# Mutations in an antibody Fv against a Fontibacillus phosphopantetheine attachment site

Target, a phosphopantetheine attachment site from Fontibacillus, possibly one domain of a larger protein: MSDINKFMSILKIIMETESINFLLDNPEVDLREHGLTSIKFIQLSTLIEEAYGIVFSDLDLLFDSFCSVSKIMTMLSKYEVILN

Starting antibody Fv: VH: QVQLQQSDAELVKPGASVKISCKASGYTFTSYYMHWVKQKPEQGLEWIGYIAPADGRTKYNEKFKGKATLTADKSSSTAYMQLNSLTSEDSAVYFCKMYTYNYWGQGTTLTVSS VL: DIVMTQSQKFMSTSLGNRVSVTCKASQNVLNYVAWFQQKPGQSPKTLIYSASYRASGVPDRFTGSGSGTDFTLTINNVQSEDLAEYFCQQDLSLSLTFGGGTKLEIK

The predicted pose of the binder on its target:
């Protein structure tokens, strides 16, 4: 089980906002409609890997798998990273 | 069950090199960073660096750049640390450590003696 | 680098007592602190992660607390098997740093 604070910091950086509570409170919201581009997706996945010491496989590293908070949390749980 | 099995203790002369191994089992080796840590008798623990086994990315503590080289062999699920130009200051117990599960290898004692 | 300081290098106590081991970070590390137990001749064992979460199989008498720069490992009802060295680690950065350790002696 891992602390959510690293993830919150990453999300603020990637979404270019200090105001991410809406996205956390609404985890199914499509981040692509809130400014997540394919370039930002690569940056997001890299920052997550570095924060939690994991490496996503090529099969898992898909934009559609990271386009909502709920999908990111599901992906992290596959790597035994459970956010609180 | 996660297990990190390290190679046996080493007794070496100053100036030599040594390569310590850490064989992982019980999890997907390529999905997680592997860390290395030095512990001298009656002293604290020092982080040496990490390796991402999937692609070989490394990060080193500045103190250990040029001293330690981290590698991994995906086919054998084994991480390696090579220590070069050994001196008595390198005498220590060395651990591999998996950050995500906080598992530690059993340690490998290195004694550098003239 | 983030320096982790354990000012108590040695502590002595009796069975059944409560002891507190402290750890201070040189900068705010939020709750990214782990505690390890190391018995003589053994590798470290994880007790606490994320400041306050017990690792699997760790007895309830071990509790972690704190955030920011000041962290505490508390051992309630000390048992004879708690004879060990205890050290903290920050993992806000994966350039890990460790406290110097606190050796606990049981009278």
């Amino acid at each position: 089980m891992s602390d959510i604070n690293k993830f919150m910091s990453i999300l603020k950086i990637i979404m270019e906002t200090e105001s991410i509570n809406f996205l956390l409170d609404n985890p199914e919201v499509d981040l692509r409609e809130h400014g997540l581009t394919s370039i930002k997706f690569i940056q997001l996945s890299t920052l997550i890997e570095e924060a939690y010491g994991i490496v996503f496989s090529d099969l898992d590293l898909l934009f559609d798998s990271f386009c909502s908070v709920s999908k990111i949390m599901t992906m992290l749980s596959k790597y035994e990273v459970i956010l609180n | 069950q996660v297990q990190l099995q390290q190679s046996d203790a080493e007794l070496v002369k100053p100036g030599a090199s040594v390569k310590i191994s850490c064989k992982a089992s019980g999890y997907t080796f390529t999905s997680y960073y592997m860390h290395w840590v030095k512990q001298k008798p009656e002293q604290g623990l020092e982080w040496i660096g990490y390796i991402a086994p999937a692609d070989g990315r490394t990060k080193y503590n500045e103190k250990f750049k040029g001293k330690a080289t981290l590698t991994a062999d995906k086919s054998s699920s084994t991480a390696y640390m090579q220590l070069n130009s050994l001196t008595s200051e390198d005498s220590a117990v060395y651990f591999c450590k998996m950050y995500t599960y906080n598992y530690w290898g059993q340690g490998t004692t290195l004694t550098v003696s003239s | 680098d983030i320096v982790m300081t354990q000012s108590q290098k040695f502590m002595s106590t009796s069975l059944g007592n409560r002891v507190s081991v402290t750890c201070k970070a040189s900068q705010n590390v939020l709750n990214y602190v782990a505690w390890f137990q190391q018995k003589p001749g053994q590798s470290p064992k994880t007790l606490i992660y994320s400041a306050s979460y017990r690792a699997s199989g760790v007895p309830d008498r071990f509790t972690g607390s704190g955030s920011g720069t000041d962290f505490t490992l508390t051992i309630n009802n000390v048992q004879s098997e708690d004879l060990a060295e205890y050290f903290c680690q920050q993992d806000l950065s994966l350039s890990l740093t460790f406290g110097g350790g606190t050796k606990l002696e049981i009278k």

The site comprised the target's N-terminal residues Met1 to Lys6, a helix end and loop running from Glu49 to Val55, and Tyr79, Glu80 and Asn84 near the C-terminus. Residues were numbered sequentially along each chain. All structures and binding outcomes were predicted computationally, not measured. Each step was made on, and compared with, the incumbent, the best design up to that point.

## Step 1: heavy-chain Tyr32 to Val

Tyr32, in CDR-H1, lay against target Ile54 and Tyr79 and hydrogen-bonded to the Tyr79 backbone. Its mutation to Val was strongly disfavored by the calculation. No reliable complex emerged, perhaps because Val lacks both the ring's reach and its hydroxyl.

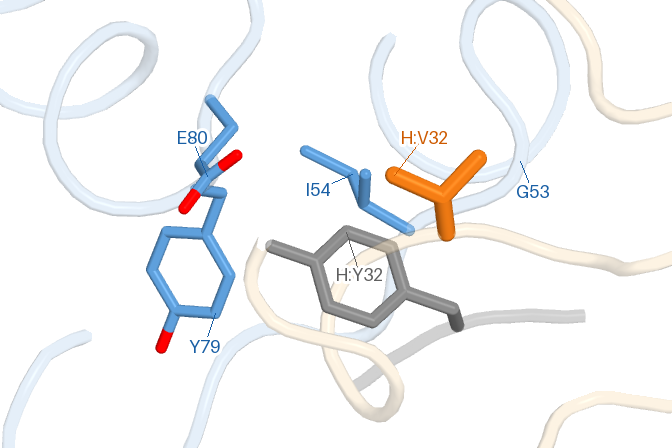
Heavy-chain Tyr32 (gray, old) to Val (orange, new), with target Ile54 and Tyr79 (blue). Throughout, dashed lines are the polar contacts of just the one model drawn; the discussion ignores those that don't recur across predictions.

## Step 2: heavy-chain Tyr33 to Gln

Gln replaced Tyr33, a CDR-H1 residue that covered target Gly53 and Val55 and made a backbone-to-backbone hydrogen bond with Gly53. The variant ranked far lower and could not be placed with confidence. A flexible, polar side chain probably covered this loop less well than a ring.

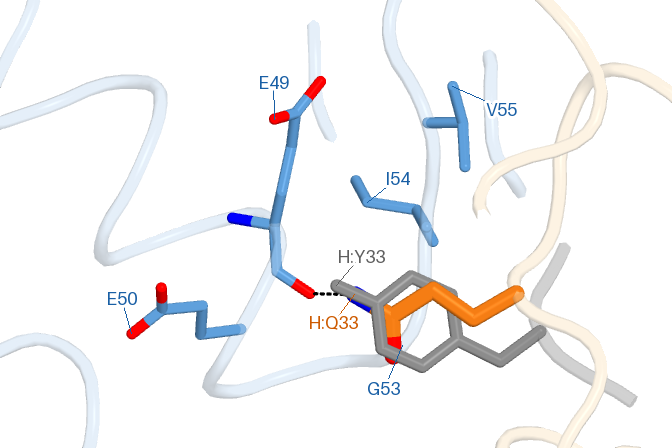
Heavy-chain Tyr33 to Gln, beside target Gly53 and Val55.

## Step 3: light-chain Leu92 to Phe

Leu92, in CDR-L3, only grazed target Lys6. With Phe here, predicted affinity fell sharply and the binding mode became uncertain. So light a contact did not explain the loss, although the ring may have crowded the loop.

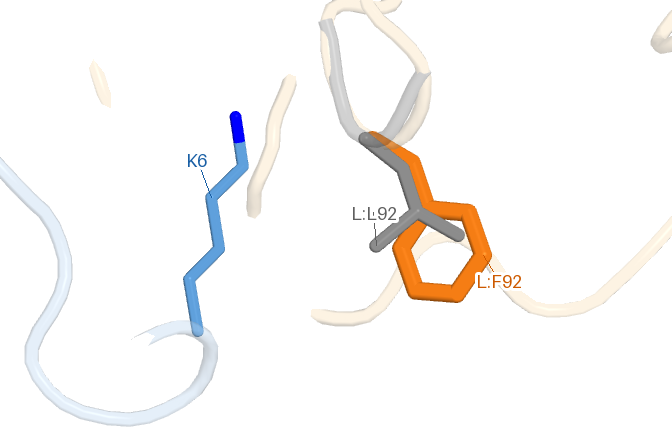
Light-chain Leu92 to Phe, near target Lys6.

## Step 4: light-chain Leu94 to Ile

Leu94, also in CDR-L3, brushed target Lys6, Glu50, Ala51 and Gly53. Its isomer Ile was predicted to bind much more weakly, with no dependable pose. Ile branches next to the backbone, where there may have been little room.

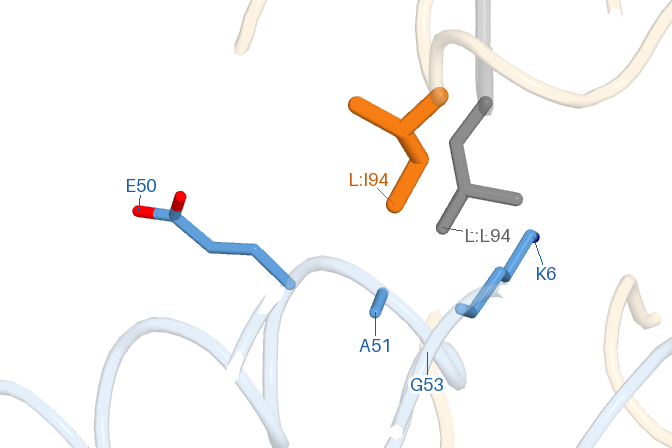
Light-chain Leu94 to Ile, with target Lys6, Glu50, Ala51 and Gly53.

## Step 5: light-chain Tyr49 to Phe

Framework residue Tyr49 rested on target Met1. Mutation to Phe left the ranking essentially unchanged and was not kept. Phe only skimmed target Ser2, suggesting that neither the hydroxyl nor the Met1 contact mattered much.

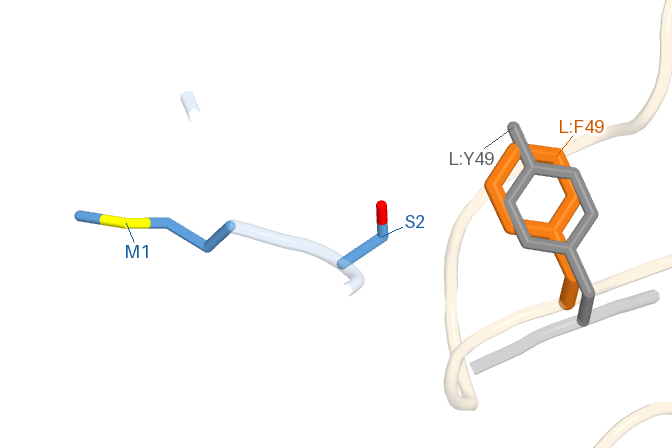
Light-chain Tyr49 to Phe, near target Met1 and Ser2.

## Step 6: heavy-chain Ser31 to Val

In CDR-H1, Ser31 paired its backbone with that of target Val55 and touched Tyr79. With Val in its place, the modelled interaction became much weaker. No credible pose was found; a branched side chain may have obstructed the close approach that backbone pairing requires.

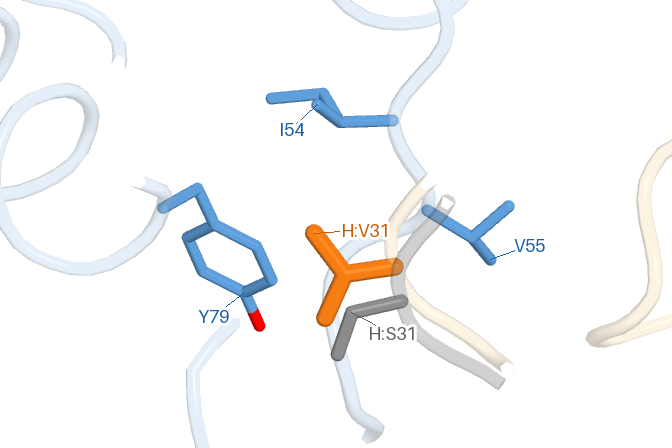
Heavy-chain Ser31 to Val, laid onto the earlier design's pose, with target Val55 and Tyr79.

## Step 7: heavy-chain Ser31 to Asp

The same Ser31, lying against target Val55 and Tyr79, was mutated to Asp. This variant ranked far below the incumbent and had no reliable pose. Since both a nonpolar and a charged replacement were disfavored, small size was plausibly what suited the position.

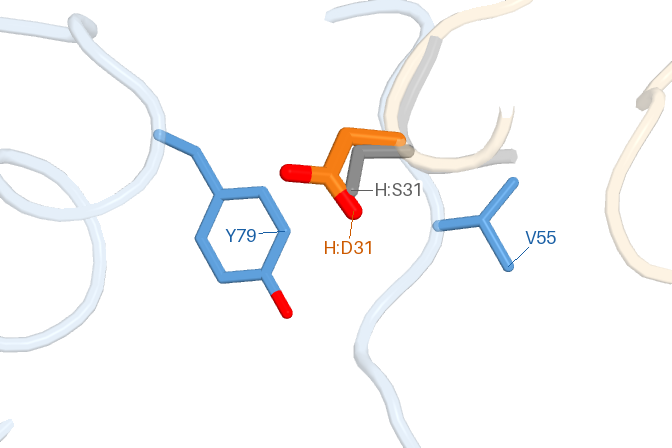
Heavy-chain Ser31 to Asp, beside target Val55 and Tyr79.

## Step 8: heavy-chain Tyr33 to Phe

Tyr33, still the starting residue over target Gly53 and Val55, was changed to Phe. Predicted affinity rose, and the variant became the incumbent. Phe kept those contacts, including the backbone bond to Gly53, and also packed against target Glu50 and Ile54. Taken with the Gln result, this suggested that the ring was useful and settled more fully against the loop without its hydroxyl.

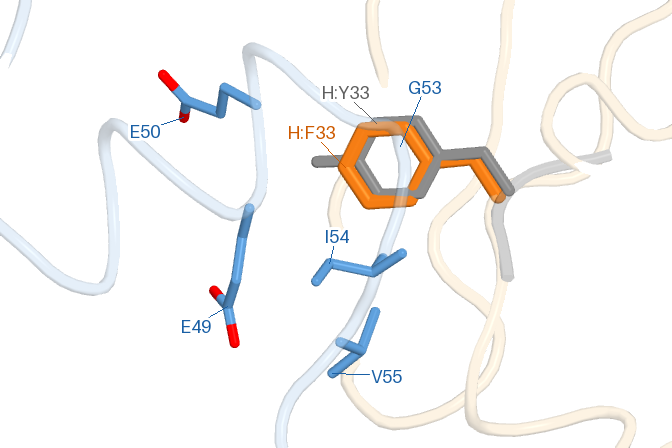
Heavy-chain Tyr33 to Phe, with target Glu50, Gly53, Ile54 and Val55.

## Step 9: light-chain Tyr32 to Asn

Tyr32 of CDR-L1 lay across target Asp3, Asn5 and Lys6, hydrogen-bonding to the backbone of Asp3 and Lys6. The calculation favored Asn, which was carried forward. Asn made only faint contact with Asp3 and Lys6, while light-chain Leu94 gained packing on target Ala51. The local contacts did not account for the gain; removing a bulky ring may have let the light chain seat better.

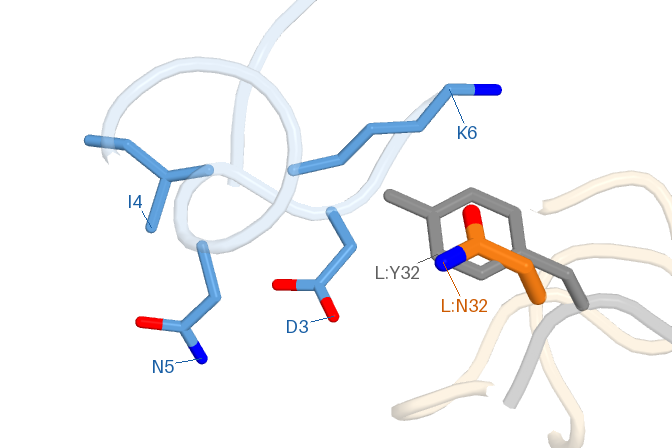
Light-chain Tyr32 to Asn, beside target Asp3, Asn5 and Lys6.

## Step 10: light-chain Asn31 to Ser and Tyr53 to Lys

Ser replaced Asn31 of CDR-L1, which touched target Asp3 and shared a backbone hydrogen bond with it. Lys replaced Tyr53 of CDR-L2, which lay on target Met1 and hydrogen-bonded to Asn84. The pair ranked lower. Ser made no lasting contact and Lys scarcely reached Asn84, so a looser hold on the target's termini was a likely cause, though neither mutation was isolated.

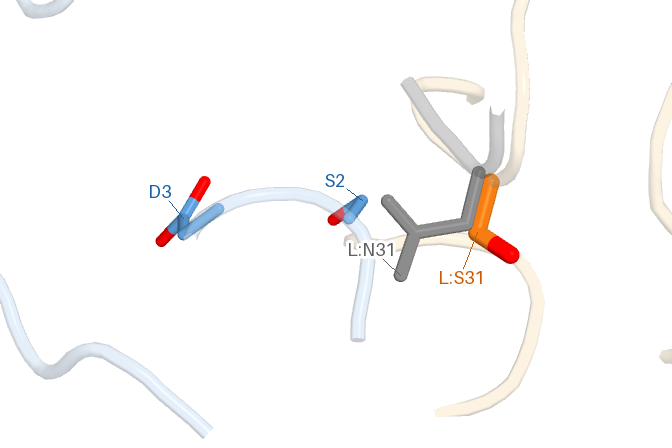
Light-chain Asn31 to Ser, near target Ser2 and Asp3.

## Step 11: heavy-chain Arg57 to Ser and light-chain Leu92 to Ile

Heavy-chain Arg57, in CDR-H2, formed a salt bridge with target Glu49, and light-chain Leu92 now packed against target Lys6. Changing them to Ser and Ile, respectively, was heavily disfavored and left the pose uncertain. Ser could not supply the salt bridge, but Ile may also have contributed.

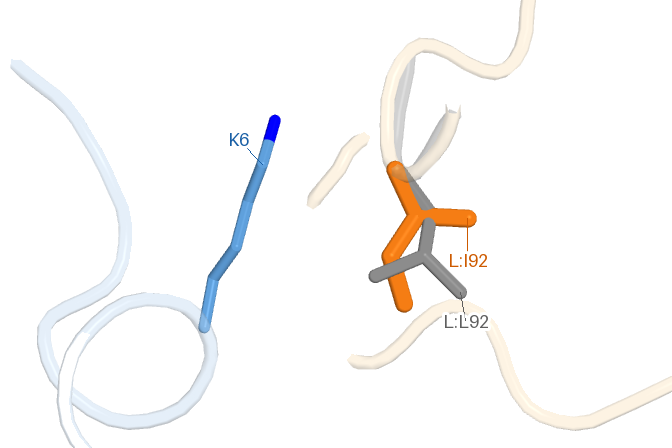
Light-chain Leu92 to Ile, laid onto the earlier design's pose, near target Lys6.

## Step 12: light-chain Leu94 to Ile

Ile was tried again at position 94, where Leu now rested against target Ala51. Predicted affinity dropped steeply. Ile only grazed target Glu50 and Gly53, and new contacts from heavy-chain Tyr99, a hydrogen bond to target Lys6 and packing on Gly53, did not compensate. A poor fit for Ile's shape was consistent with both backgrounds.

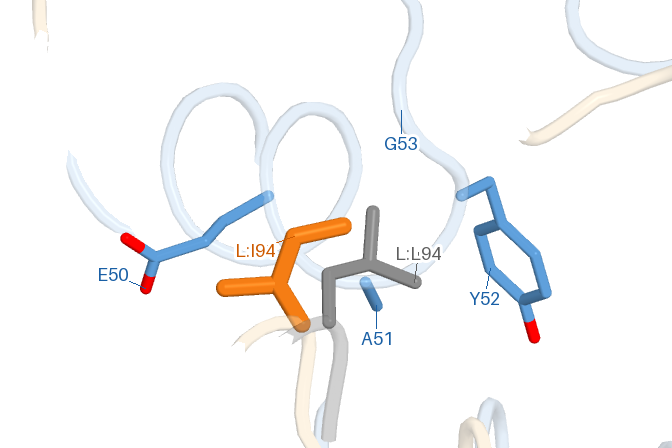
Light-chain Leu94 to Ile, with target Glu50, Ala51 and Gly53.

## Step 13: heavy-chain Tyr99 to His and light-chain Leu94 to Ser

Heavy-chain Tyr99, in CDR-H3 against target Tyr52, became His, and light-chain Leu94, against target Ala51, became Ser. The double mutant was predicted to bind more tightly and took over as incumbent.

His packed on target Tyr52 and Gly53. Ser lay against target Glu50, paired backbones with it, and hydrogen-bonded to the backbone of Glu50 and Gly53. Target Glu50 also gained a salt bridge with heavy-chain Lys59 and a hydrogen bond and packing from heavy-chain Tyr50, while light-chain Leu92 lost its packing on target Lys6. Helix ends expose backbone carbonyls that a small hydroxyl can satisfy, and the smaller residues may have allowed a closer approach. Their separate contributions remained unknown.

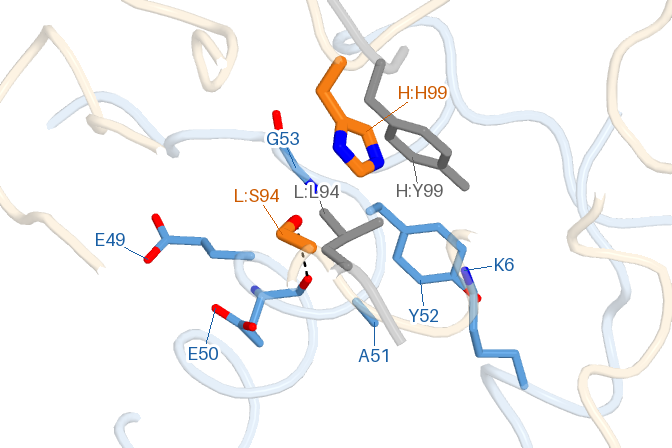
Light-chain Leu94 to Ser and heavy-chain Tyr99 to His, with target Glu50, Ala51, Tyr52 and Gly53.

## Step 14: heavy-chain Arg57 to Lys

Arg57, the salt-bridge partner of target Glu49, was mutated alone to Lys. The modelled interaction weakened greatly. Lys held no persistent contact, the pose shifted, and light-chain Asn32 lost the packing it by then had on target Lys6. Charge alone seemed insufficient; the reach and forked guanidinium group of Arg were probably needed.

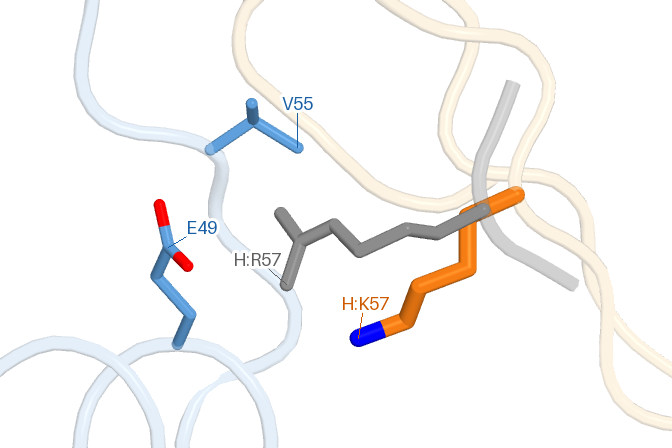
Heavy-chain Arg57 to Lys, with target Glu49 and Val55.

## Step 15: heavy-chain Tyr32 to Phe and Lys59 to Gly

Phe replaced Tyr32, which packed on target Ile54 and Tyr79 and bonded to the Tyr79 backbone. Gly replaced Lys59, the CDR-H2 residue salt-bridged to target Glu50. Together they ranked much lower.

Phe retained only Ile54, Gly made no stable contact, heavy-chain Tyr50 let go of target Glu50, and light-chain Leu30 lost its packing on target Asp3. The light chain gained hydrogen bonds from Asn31 to target Asp3 and from Tyr49 to the Met1 backbone, plus a salt bridge from Asp91 to target Lys6. These apparently could not offset the losses at Tyr79 and Glu50, either of which might have dominated.

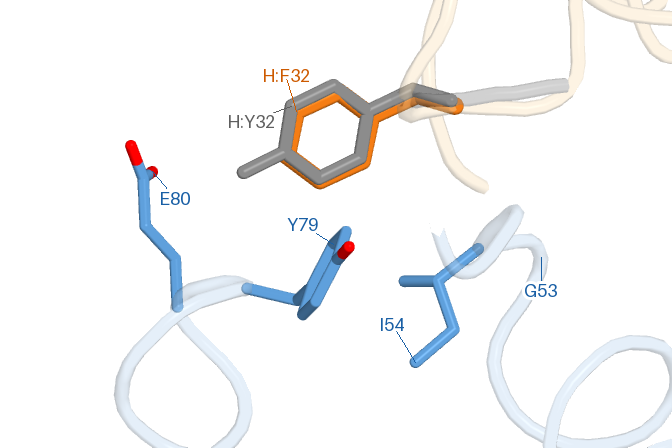
Heavy-chain Tyr32 to Phe, with target Ile54 and Tyr79.

## Step 16: light-chain Ser50 to Glu

Ser50, in CDR-L2, hydrogen-bonded to the backbone of target Met1. Glu made little difference to predicted affinity, so the incumbent stood. The new side chain packed on target Ser2 instead, and heavy-chain Ala54 lost its packing on target Val55. The target's N-terminus may have been flexible enough to accept either residue.

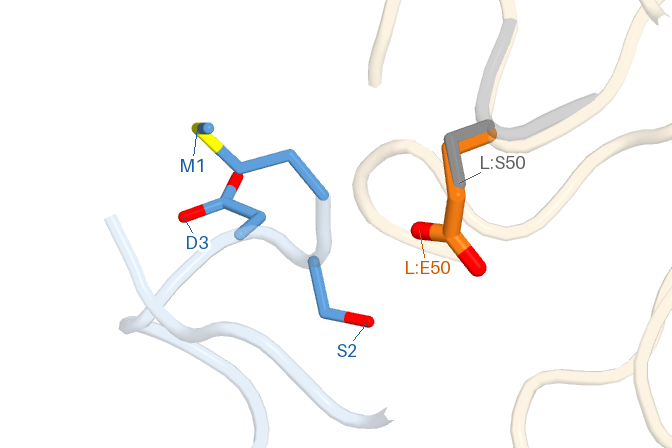
Light-chain Ser50 to Glu, near target Met1, Ser2 and Asp3.

## Step 17: light-chain Tyr53 to Gln

Tyr53, which spanned target Met1 and Asn84, was mutated to Gln. The variant ranked about level with the incumbent and was not adopted. Gln merely brushed Met1, so the ring's contacts appeared dispensable. The loss in step 10 therefore more likely came from Ser at light-chain 31, from Lys specifically, or from their combination.

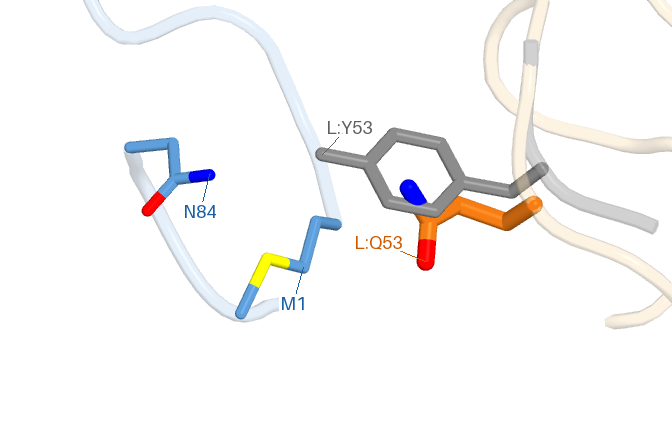
Light-chain Tyr53 to Gln, with target Met1 and Asn84.

## Step 18: heavy-chain Ala52 to Asp

Ala52, in CDR-H2, made marginal contact with target Val55. With Asp, the antibody was predicted to bind far more weakly. It adopted a different pose, in which Asp packed against and hydrogen-bonded to target His34. A carboxylate was probably unwelcome beside the nonpolar Val55 and near the acidic Glu49 and Glu50.

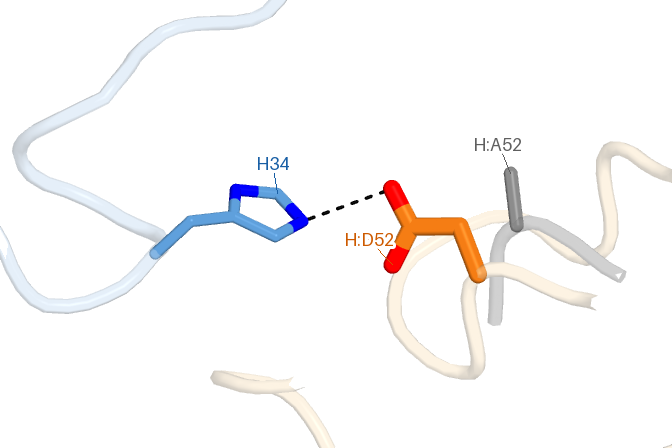
Heavy-chain Ala52 to Asp, with the old binder laid onto the new pose, near target His34.

## The resulting design

The best design came from step 13 and carried heavy-chain Tyr33 to Phe and Tyr99 to His, with light-chain Tyr32 to Asn and Leu94 to Ser. It ranked far above the start, and its interface was predicted with confidence.

Final sequence: VH: QVQLQQSDAELVKPGASVKISCKASGYTFTSYFMHWVKQKPEQGLEWIGYIAPADGRTKYNEKFKGKATLTADKSSSTAYMQLNSLTSEDSAVYFCKMHTYNYWGQGTTLTVSS VL: DIVMTQSQKFMSTSLGNRVSVTCKASQNVLNNVAWFQQKPGQSPKTLIYSASYRASGVPDRFTGSGSGTDFTLTINNVQSEDLAEYFCQQDLSSSLTFGGGTKLEIK

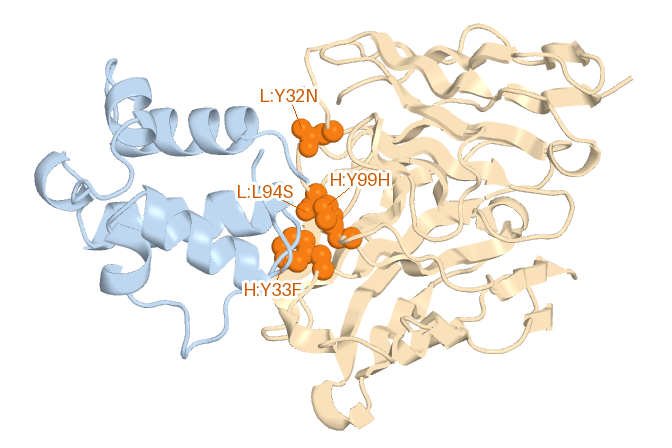
The final complex, with the target pale blue, the binder pale orange and side chains differing from the start as orange spheres.

## What the predictions favored at this site

Target Glu49 to Val55 and Tyr79 appeared to carry the interface. In the heavy chain, the predictions favored a small Ser31 for backbone pairing with target Val55, Tyr32 for reaching target Tyr79, and the nonpolar ring of Phe33 over the Gly53 loop. Target Glu49 called for Arg specifically at heavy-chain 57. Target Glu50 was held by heavy-chain Tyr50 and Lys59 and by light-chain Ser94, which was favored jointly with heavy-chain His99. Beside target Lys6, the smaller Asn was preferred to Tyr at light-chain 32.

The predictions disfavored larger residues at heavy-chain 31, loss of the ring at heavy-chain 32 or 33, Asp at heavy-chain 52, Phe at light-chain 92 and Ile at light-chain 94. Single mutations at light-chain 49, 50 and 53, facing the target's termini, made little predicted difference.